Client: My target is Immunity protein 8 from Streptomyces, possibly just one domain of it: MILPLTHERAELVEVVRIGDPAGQLGSRGLSGEVVEVWVEDEAREALGLAAELPDSAKYRCFLPGWGIRAYDIDDPGPDPLFEVAFCFQCNGARIWGRDVPEELRRQDFDAQSPAGRELLRRFRACVAS

The starting binder is this nanobody: QVQLVESGGGLVQPGGSLRLSCAASGFKFKWYVMNWYRQVPGQGLEWVTSILGARLINYADSVKGRFTVSRDNPKSTVSLQMNSLKPEDTGVYYCMAYRYPNPDDYHWGQGTQVTVSS

In silico complex, binder last:
């Protein structure tokens, strides 16, 4: 999966649980509950896993359960560098952000790849007590 | 209920050291930027240092090299080691928690007095 170049500046990642996957279809951005915050090595590793996601055949569904918001903490203001919604069931992702190129905004990824399985494991660990 | 409680203030001679501690409760401590501010007599609030995670640390120029901030996420505490103290370091030291990126999500402690005087 190709992340926006701004991901190299990300130092904080919010983990979002998407409670209404169908509501993301026409959305202008990621919505859901923040369930965890990753900083430093956790943030870099998660972005690294996302960047390692292999391409896959596109499915027609998009019912994302998980997302991230990536931030440069030195950038003033509330806006993330970018946001990603991941559909591990549908092998699809959507990316939002001010400086995100159009060609990156809709991507497919192999959720069954080693990187996909590990990223999902980390997401699920955020809500496991 | 959100609480930030500072401790470790006191009277110390110039060149001395103190260690301040701030105990936090009632919020997701790991998610917050932890800050130290001070109210110096005759001046407004002055930012001293900020810490996010283990290594995302910034200091005011006036304290750089003399002060060291650290945090302990399991214990929900932030500490400020103050070395080579000067009379101009005298003031009330406040712990402040701020949740990035939501600047309106912040909490203040009640402060602890530090006095550097012979």
């Amino acid at each position: 999966m190709i992340l926006p170049l701004t991901h190299e500046r990300a130092e904080l990642v919010e983990v979002v649980r998407i409670g209404d996957p169908a509501g993301q279809l026409g959305s202008r951005g990621l919505s859901g509950e923040v369930v965890e915050v990753w900083v430093e090595d956790e943030a870099r590793e998660a972005l690294g896993l996302a960047a390692e996601l292999p391409d896959s055949a596109k499915y027609r569904c998009f019912l994302p359960g998980w997302g991230i918001r990536a931030y440069d903490i030195d950038d003033p203001g509330p806006d993330p560098l970018f946001e990603v919604a991941f559909c591990f069931q549908c092998n699809g992702a959507r990316i939002w952000g001010r400086d995100v190129p159009e060609e990156l905004r809709r991507q497919d990824f192999d959720a069954q790849s080693p990187a996909g399985r590990e990223l999902l494991r980390r997401f699920r660990a955020c809500v496991a007590s | 209920q959100v609480q930030l409680v500072e401790s470790g203030g006191g009277l110390v001679q110039p060149g001395g050291s103190l260690r301040l501690s701030c105990a936090a409760s009632g919020f997701k401590f790991k998610w917050y930027v932890m800050n130290w501010y001070r109210q110096v007599p005759g001046q407004g609030l002055e930012w001293v240092t900020s810490i996010l995670g283990a290594r995302l640390i910034n200091y005011a120029d006036s304290v750089k090299g003399r002060f060291t901030v650290s945090r302990d996420n399991p214990k929900s505490t932030v500490s400020l080691q103050m070395n080579s103290l000067k009379p101009e370091d005298t003031g009330v030291y406040y712990c402040m928690a701020y949740r990035y990126p939501n600047p309106d999500d912040y909490h203040w402690g009640q402060g602890t007095q530090v006095t550097v005087s012979s």

How does it sit?

Consultant: Its binding loops cover an acidic surface with hydrophobic patches. Numbering each chain sequentially, CDR1 places K30 by target E36 and E42, and W31 on the target's V34 to V37 strand. In CDR2, L52 rests on target V39 and I73, while A54, R55 and L56 make backbone hydrogen bonds to target E40. In CDR3, R99 pairs with target E14, and Y100 and P101 lie against target Y71. All structures and outcomes here are computed, not measured.

Client: Is R55->K expected to increase the binder's affinity?

Consultant: No change is expected. Lysine keeps the backbone hydrogen bond to target E40, but loses the packing there and the salt bridge to D41, and sits near the target's positive R44. Those side-chain contacts seem dispensable. The starting design remains the running best.

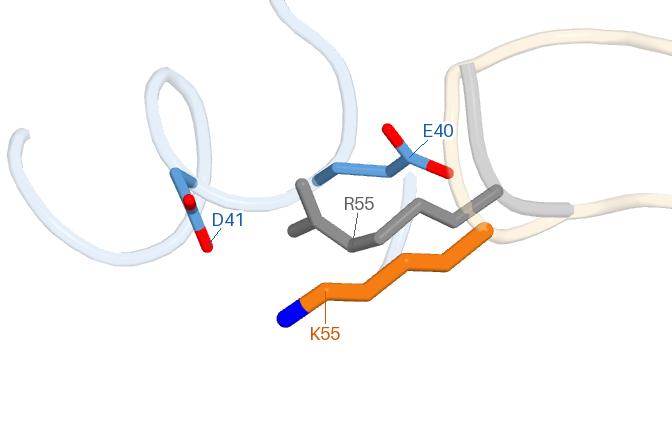
R55->K beside target E40 and D41, with the old side chain gray, the new one orange and target residues blue. These views use one predicted model apiece and draw its polar contacts as dashes; the description keeps to bonds found in a majority of the models.

Client: Does L56->W make the association less stable?

Consultant: No, it is predicted to become more stable. Leucine packs against target E11, E40 and I73. Tryptophan keeps the I73 contact and the backbone bond to E40, and adds a hydrogen bond to D74. Its ring offers both a hydrophobic face and an NH donor, which may suit this mixed surface. This design becomes the running best.

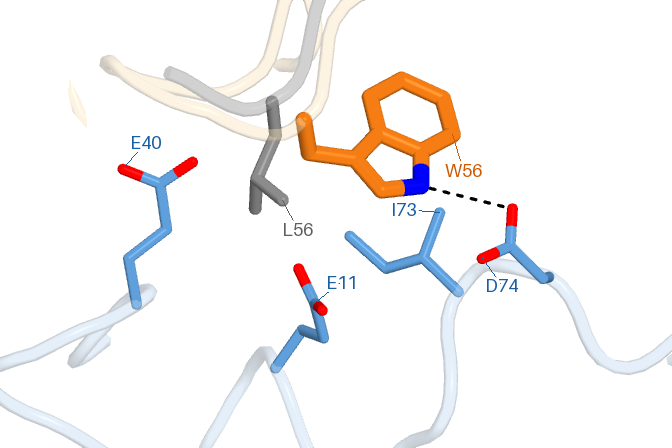
L56->W with target E11, E40, I73 and D74.

Client: How would W31->F change engagement with the target?

Consultant: Predicted engagement weakens greatly. Tryptophan spans target V34 through V37 and hydrogen-bonds to E36. Phenylalanine reaches only E36 and V37 and has no donor, so lost coverage and the missing bond probably both matter.

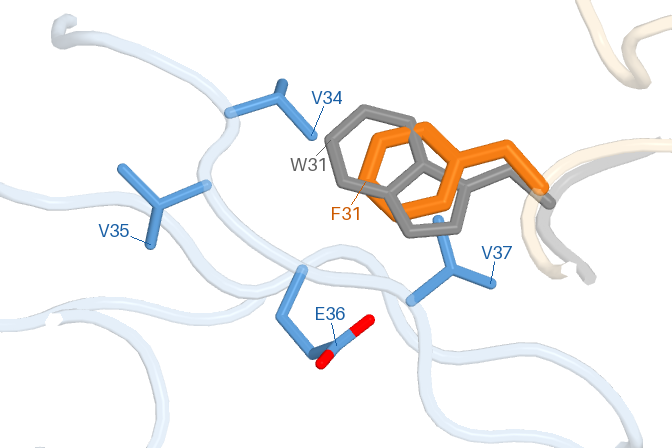
W31->F against target V34 through V37.

Client: How does R55->H change affinity?

Consultant: The prediction leaves it about unchanged. Histidine keeps the backbone bond and packing with target E40. It gives up the D41 salt bridge but also avoids the like charge of target R44, which may even out. The running best keeps R55.

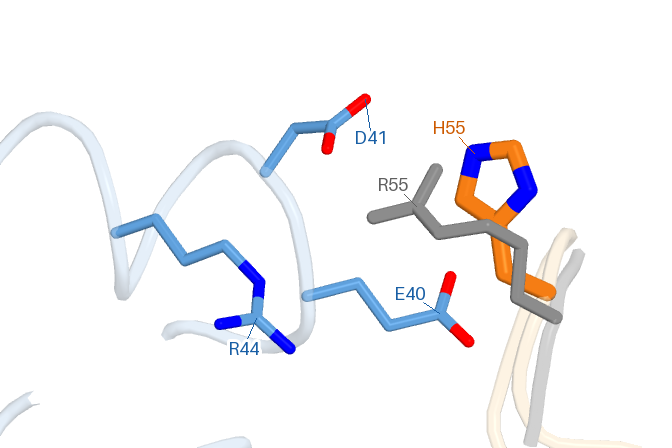
R55->H near target E40, D41 and R44.

Client: Should I expect G53->R + R55->K + R99->K to boost binding?

Consultant: No, expect a steep decline, with no reliable pose predicted. Binder G53 only grazes target E40, and arginine may not fit there. Lysine at 99 could also alter the salt bridge to target E14. R55->K was tolerated earlier, but I can't apportion the blame.

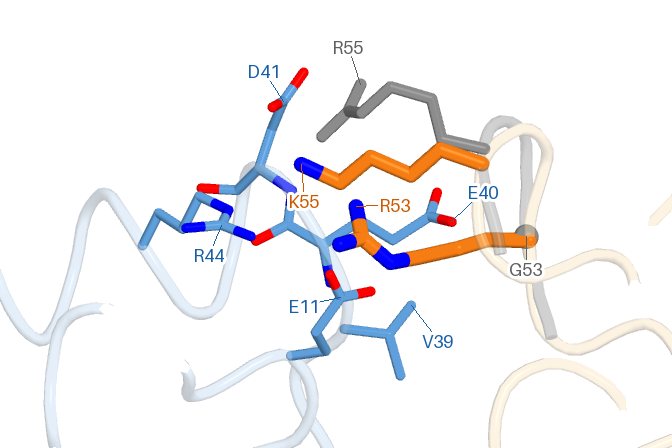
R55->K and G53->R laid onto the earlier pose, near target V39, E40, D41 and R44.

Client: Is W31->F + A54->P + Y100->F expected to increase affinity?

Consultant: No, a large decrease is expected, and the pose is uncertain. W31->F is already costly alone. Proline removes the backbone NH at 54, potentially disturbing the bond to target E40, and phenylalanine lacks the hydroxyl with which Y100 probably bonds to target D72's backbone. Neither effect is isolated.

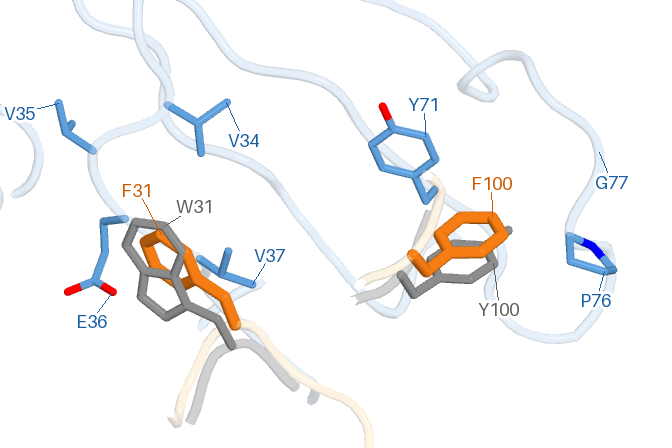
Y100->F and W31->F with target V34 through V37 and Y71.

Client: Does G53->N + R99->G + P101->V make the association less stable?

Consultant: Yes, far less stable in the prediction, which settles on no clear pose. Glycine cannot make R99's salt bridge to target E14, valine replaces the rigid proline lying on target Y71 and P78, and asparagine adds bulk at 53. Any of these could contribute.

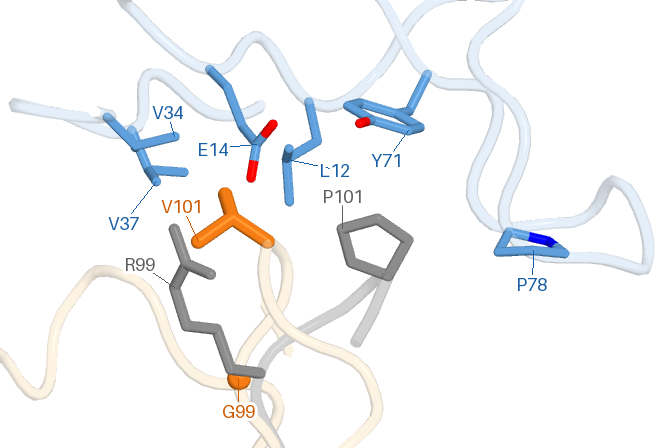
P101->V and R99->G laid onto the earlier pose, near target E14, Y71 and P78.

Client: How would G53->M alone change engagement?

Consultant: Modelled engagement weakens sharply, leaving no dependable pose. Glycine hardly contacts target E40, yet its neighbors bond to that residue. I infer that a side chain here crowds the close approach, or disturbs a loop shape that needs glycine.

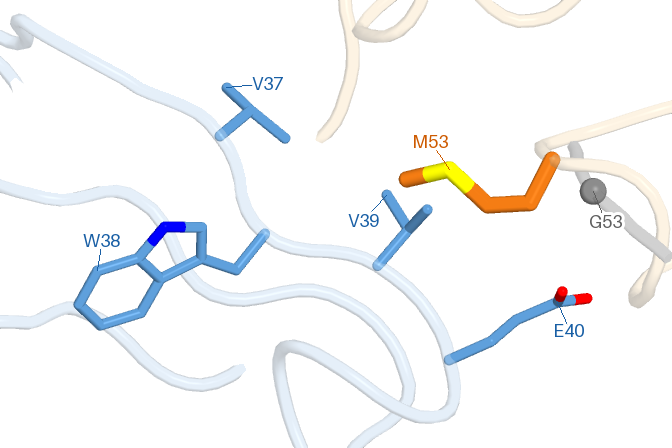
G53->M laid onto the earlier pose, beside target V37 through E40.

Client: How does A54->H change affinity?

Consultant: It lowers the predicted affinity. Both residues make the same backbone hydrogen bond to target E40, so the contacts don't explain the loss. The running best keeps alanine.

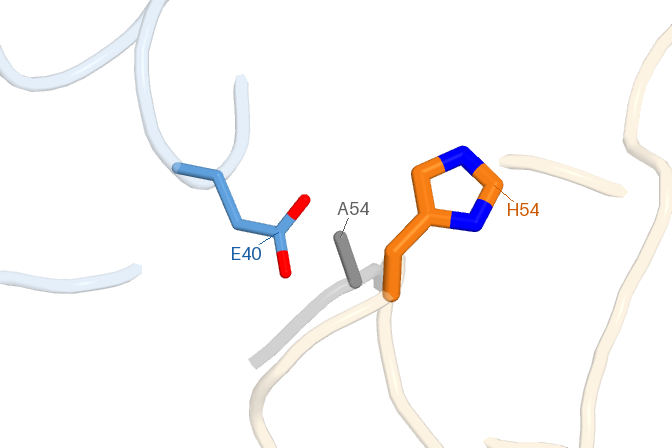
A54->H beside target E40.

Client: Should I expect L52->F to boost binding?

Consultant: No, a large decline is predicted, without a trustworthy pose. Leucine nestles against target V39 and I73. Phenylalanine is also hydrophobic, but its larger, flat ring may fit that space poorly.

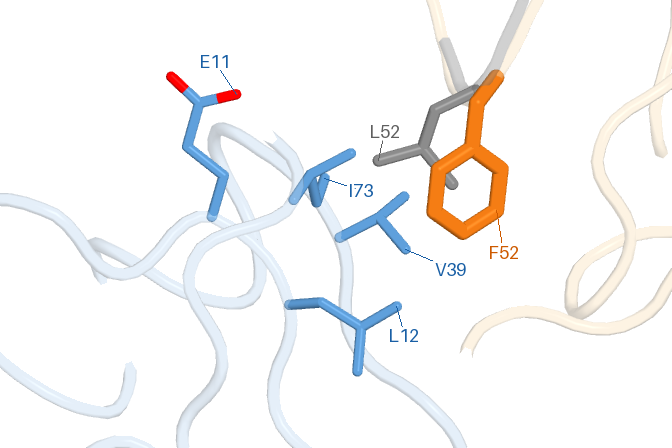
L52->F with target E11, L12, V39 and I73.

Client: Is G53->R + A54->S + Y100->S expected to increase affinity?

Consultant: No, a large decrease is expected, and the binder's placement is unresolved. Serine at 100 removes the ring that covers target L12, Y71 and I73. The design also puts bulk at 53 and alters 54 beside target E40, so the causes can't be separated.

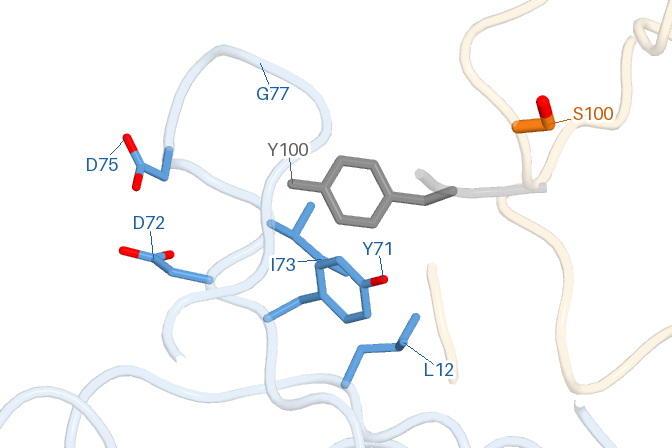
Y100->S laid onto the earlier pose, near target L12, Y71, D72 and I73.

Client: Does K30->R + R55->K + P101->Y make the association less stable?

Consultant: Yes, it is computed to be much less stable. R30 keeps the salt bridge to target E36 but loses E42, while K55 still pairs with D41. Y101 packs on target E14 and Y71 instead of Y71 and P78, and binder Y100 shifts off Y71 onto P76. Binder G53 gains a backbone bond to E40, apparently not enough to compensate. Even a charge-preserving replacement can change contacts, though no single culprit emerges.

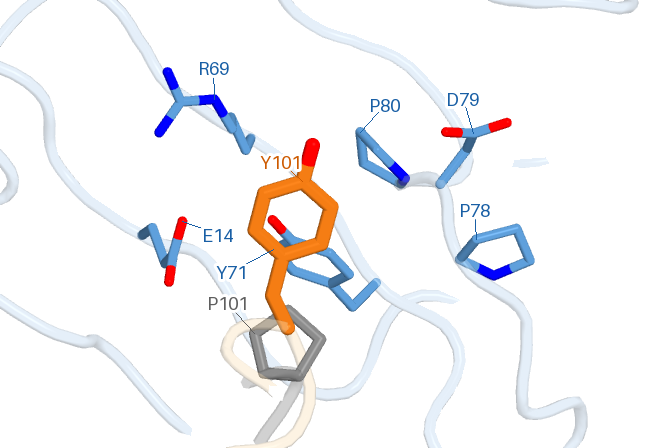
P101->Y with target E14, Y71 and P78.

Client: How would L52->G change engagement?

Consultant: Predicted engagement weakens greatly, and no convincing pose remains. Glycine leaves nothing to pack against target V39 and I73. Taken with the phenylalanine result, this suggests the site needs filling by something of about leucine's size and shape.

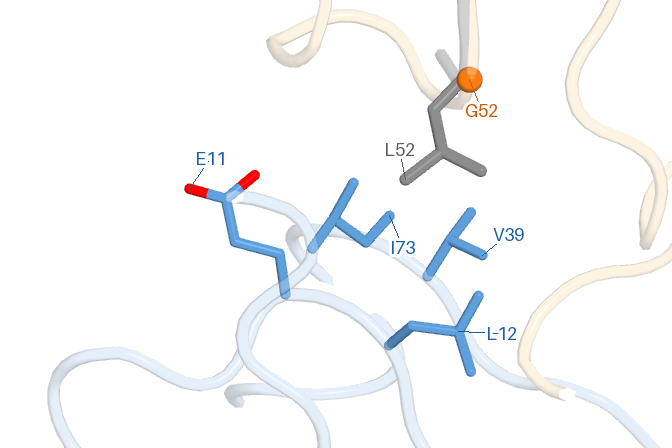
L52->G laid onto the earlier pose, near target V39 and I73.

Client: How does W31->Q change affinity?

Consultant: It lowers predicted affinity a great deal. Glutamine touches only target V37 and loses the hydrogen bond to E36, despite being a donor. Binder R55 also stops packing on target E40. Tryptophan's broad ring probably both covers the strand and positions its NH.

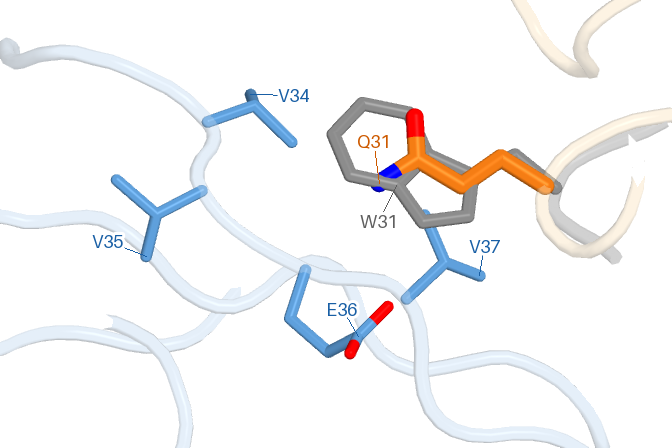
W31->Q against target V34 through V37.

Client: Should I expect G53->A to boost binding?

Consultant: No, expect a large decline in modelled binding. Alanine packs against target E40, but binder L52 loses V39, W56 loses its backbone bond to E40, and R99 loses its salt bridge to E14. Even a methyl group seems enough to unsettle the interface.

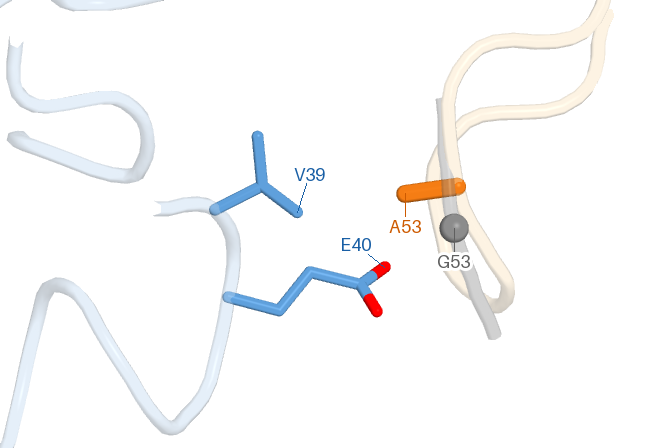
G53->A beside target V39 and E40.

Client: Is K30->I expected to increase affinity?

Consultant: No, a large decrease is expected. Lysine's salt bridges to target E36 and E42 give way to packing on V34, E36 and V37, and the binder adopts a different pose. The positive charge likely helps anchor CDR1.

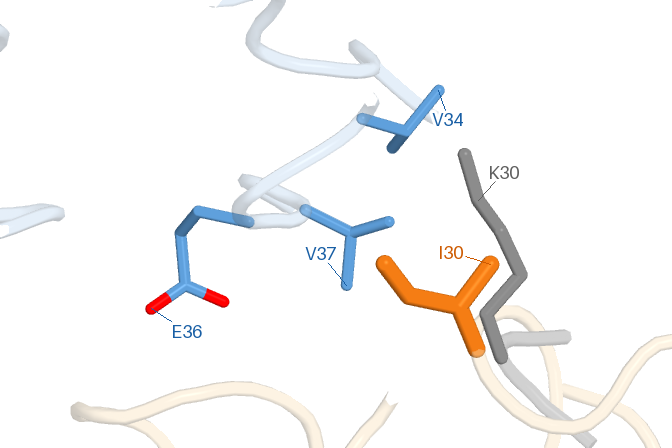
K30->I with the old binder laid onto the new pose, near target V34, E36 and V37.

Client: Does R55->H + Y100->F + N102->Y make the association less stable?

Consultant: No, it is predicted to be far more stable. N102 has no steady contact, whereas Y102 packs against target E14 and hydrogen-bonds to it. F100 stays on target Y71 and I73, giving up L12 and the bond to D72's backbone. H55 holds target E40 without nearing R44, and binder W56 gains packing on D74. R55->H alone made little difference, so Y102's new contacts are a plausible cause, but neither CDR3 replacement is isolated. All three join W56 in the running best.

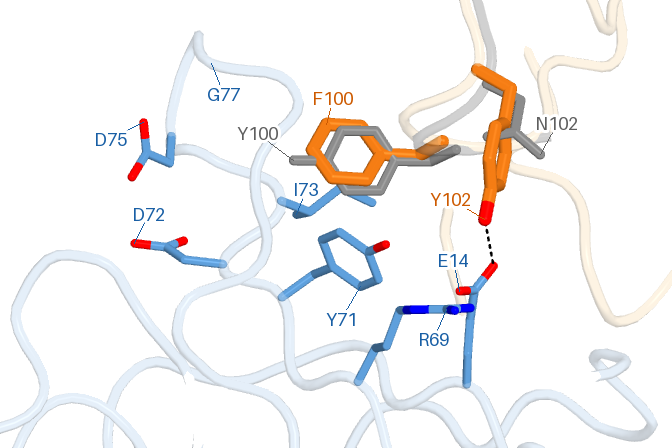
Y100->F and N102->Y with target E14, Y71, D72 and I73.

Client: How would W56->F + R99->I + F100->L change engagement?

Consultant: Computed engagement weakens severely, with the pose left in doubt. Phenylalanine lacks W56's donor for target D74, isoleucine cannot form a salt bridge with E14, and leucine removes the aromatic face against Y71 and I73. Their individual costs are unknown.

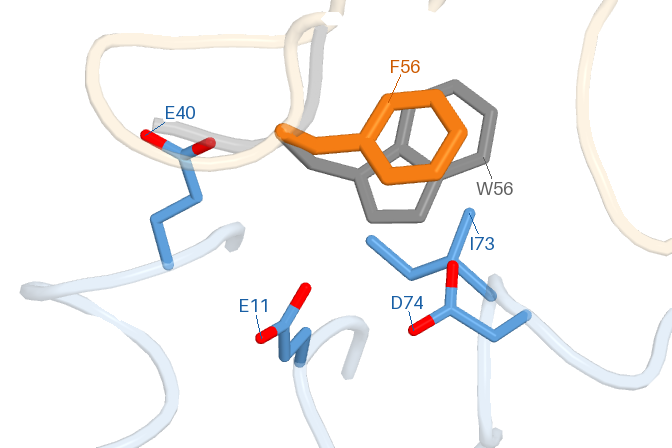
W56->F with target E11, E40, I73 and D74.

Client: Which design comes out best overall?

Consultant: The one carrying R55->H + L56->W + Y100->F + N102->Y. It has a confidently modelled interface and is predicted to bind far better than the start. Its sequence is: QVQLVESGGGLVQPGGSLRLSCAASGFKFKWYVMNWYRQVPGQGLEWVTSILGAHWINYADSVKGRFTVSRDNPKSTVSLQMNSLKPEDTGVYYCMAYRFPYPDDYHWGQGTQVTVSS

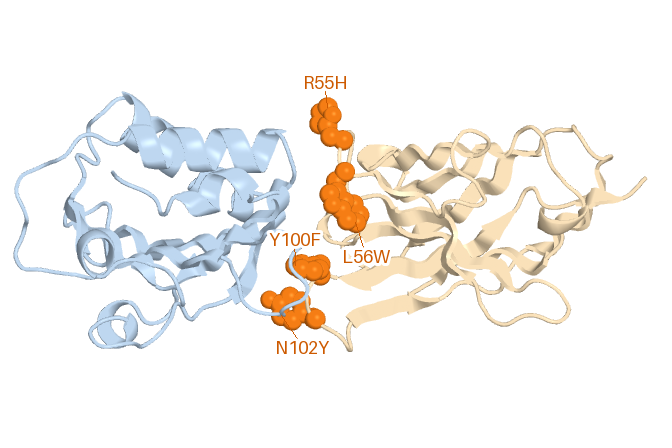
The final complex, with the target pale blue, the binder pale orange and side chains that differ from the start as orange spheres.

Client: So what does this target want from a binder?

Consultant: The predictions favor hydrophobic packing with well-placed charges and hydrogen-bond donors for its acidic residues. In CDR1, that means lysine at 30 for target E36 and E42, and tryptophan at 31 across V34 to V37. In CDR2, they favor leucine at 52 against target V39 and I73, glycine at 53, alanine at 54, and tryptophan at 56 reaching I73 and D74. Positions 54 to 56 hold target E40 through backbone bonds, and 55 accepts arginine, lysine or histidine.

In CDR3, the best design sets R99 and Y102 against target E14, with F100 and P101 on Y71, though evidence for these comes only from combined replacements.

The predictions argue against adding a side chain at 53, shrinking W31, making 52 much larger or smaller, putting histidine at 54, or trading K30's charge for hydrophobic packing.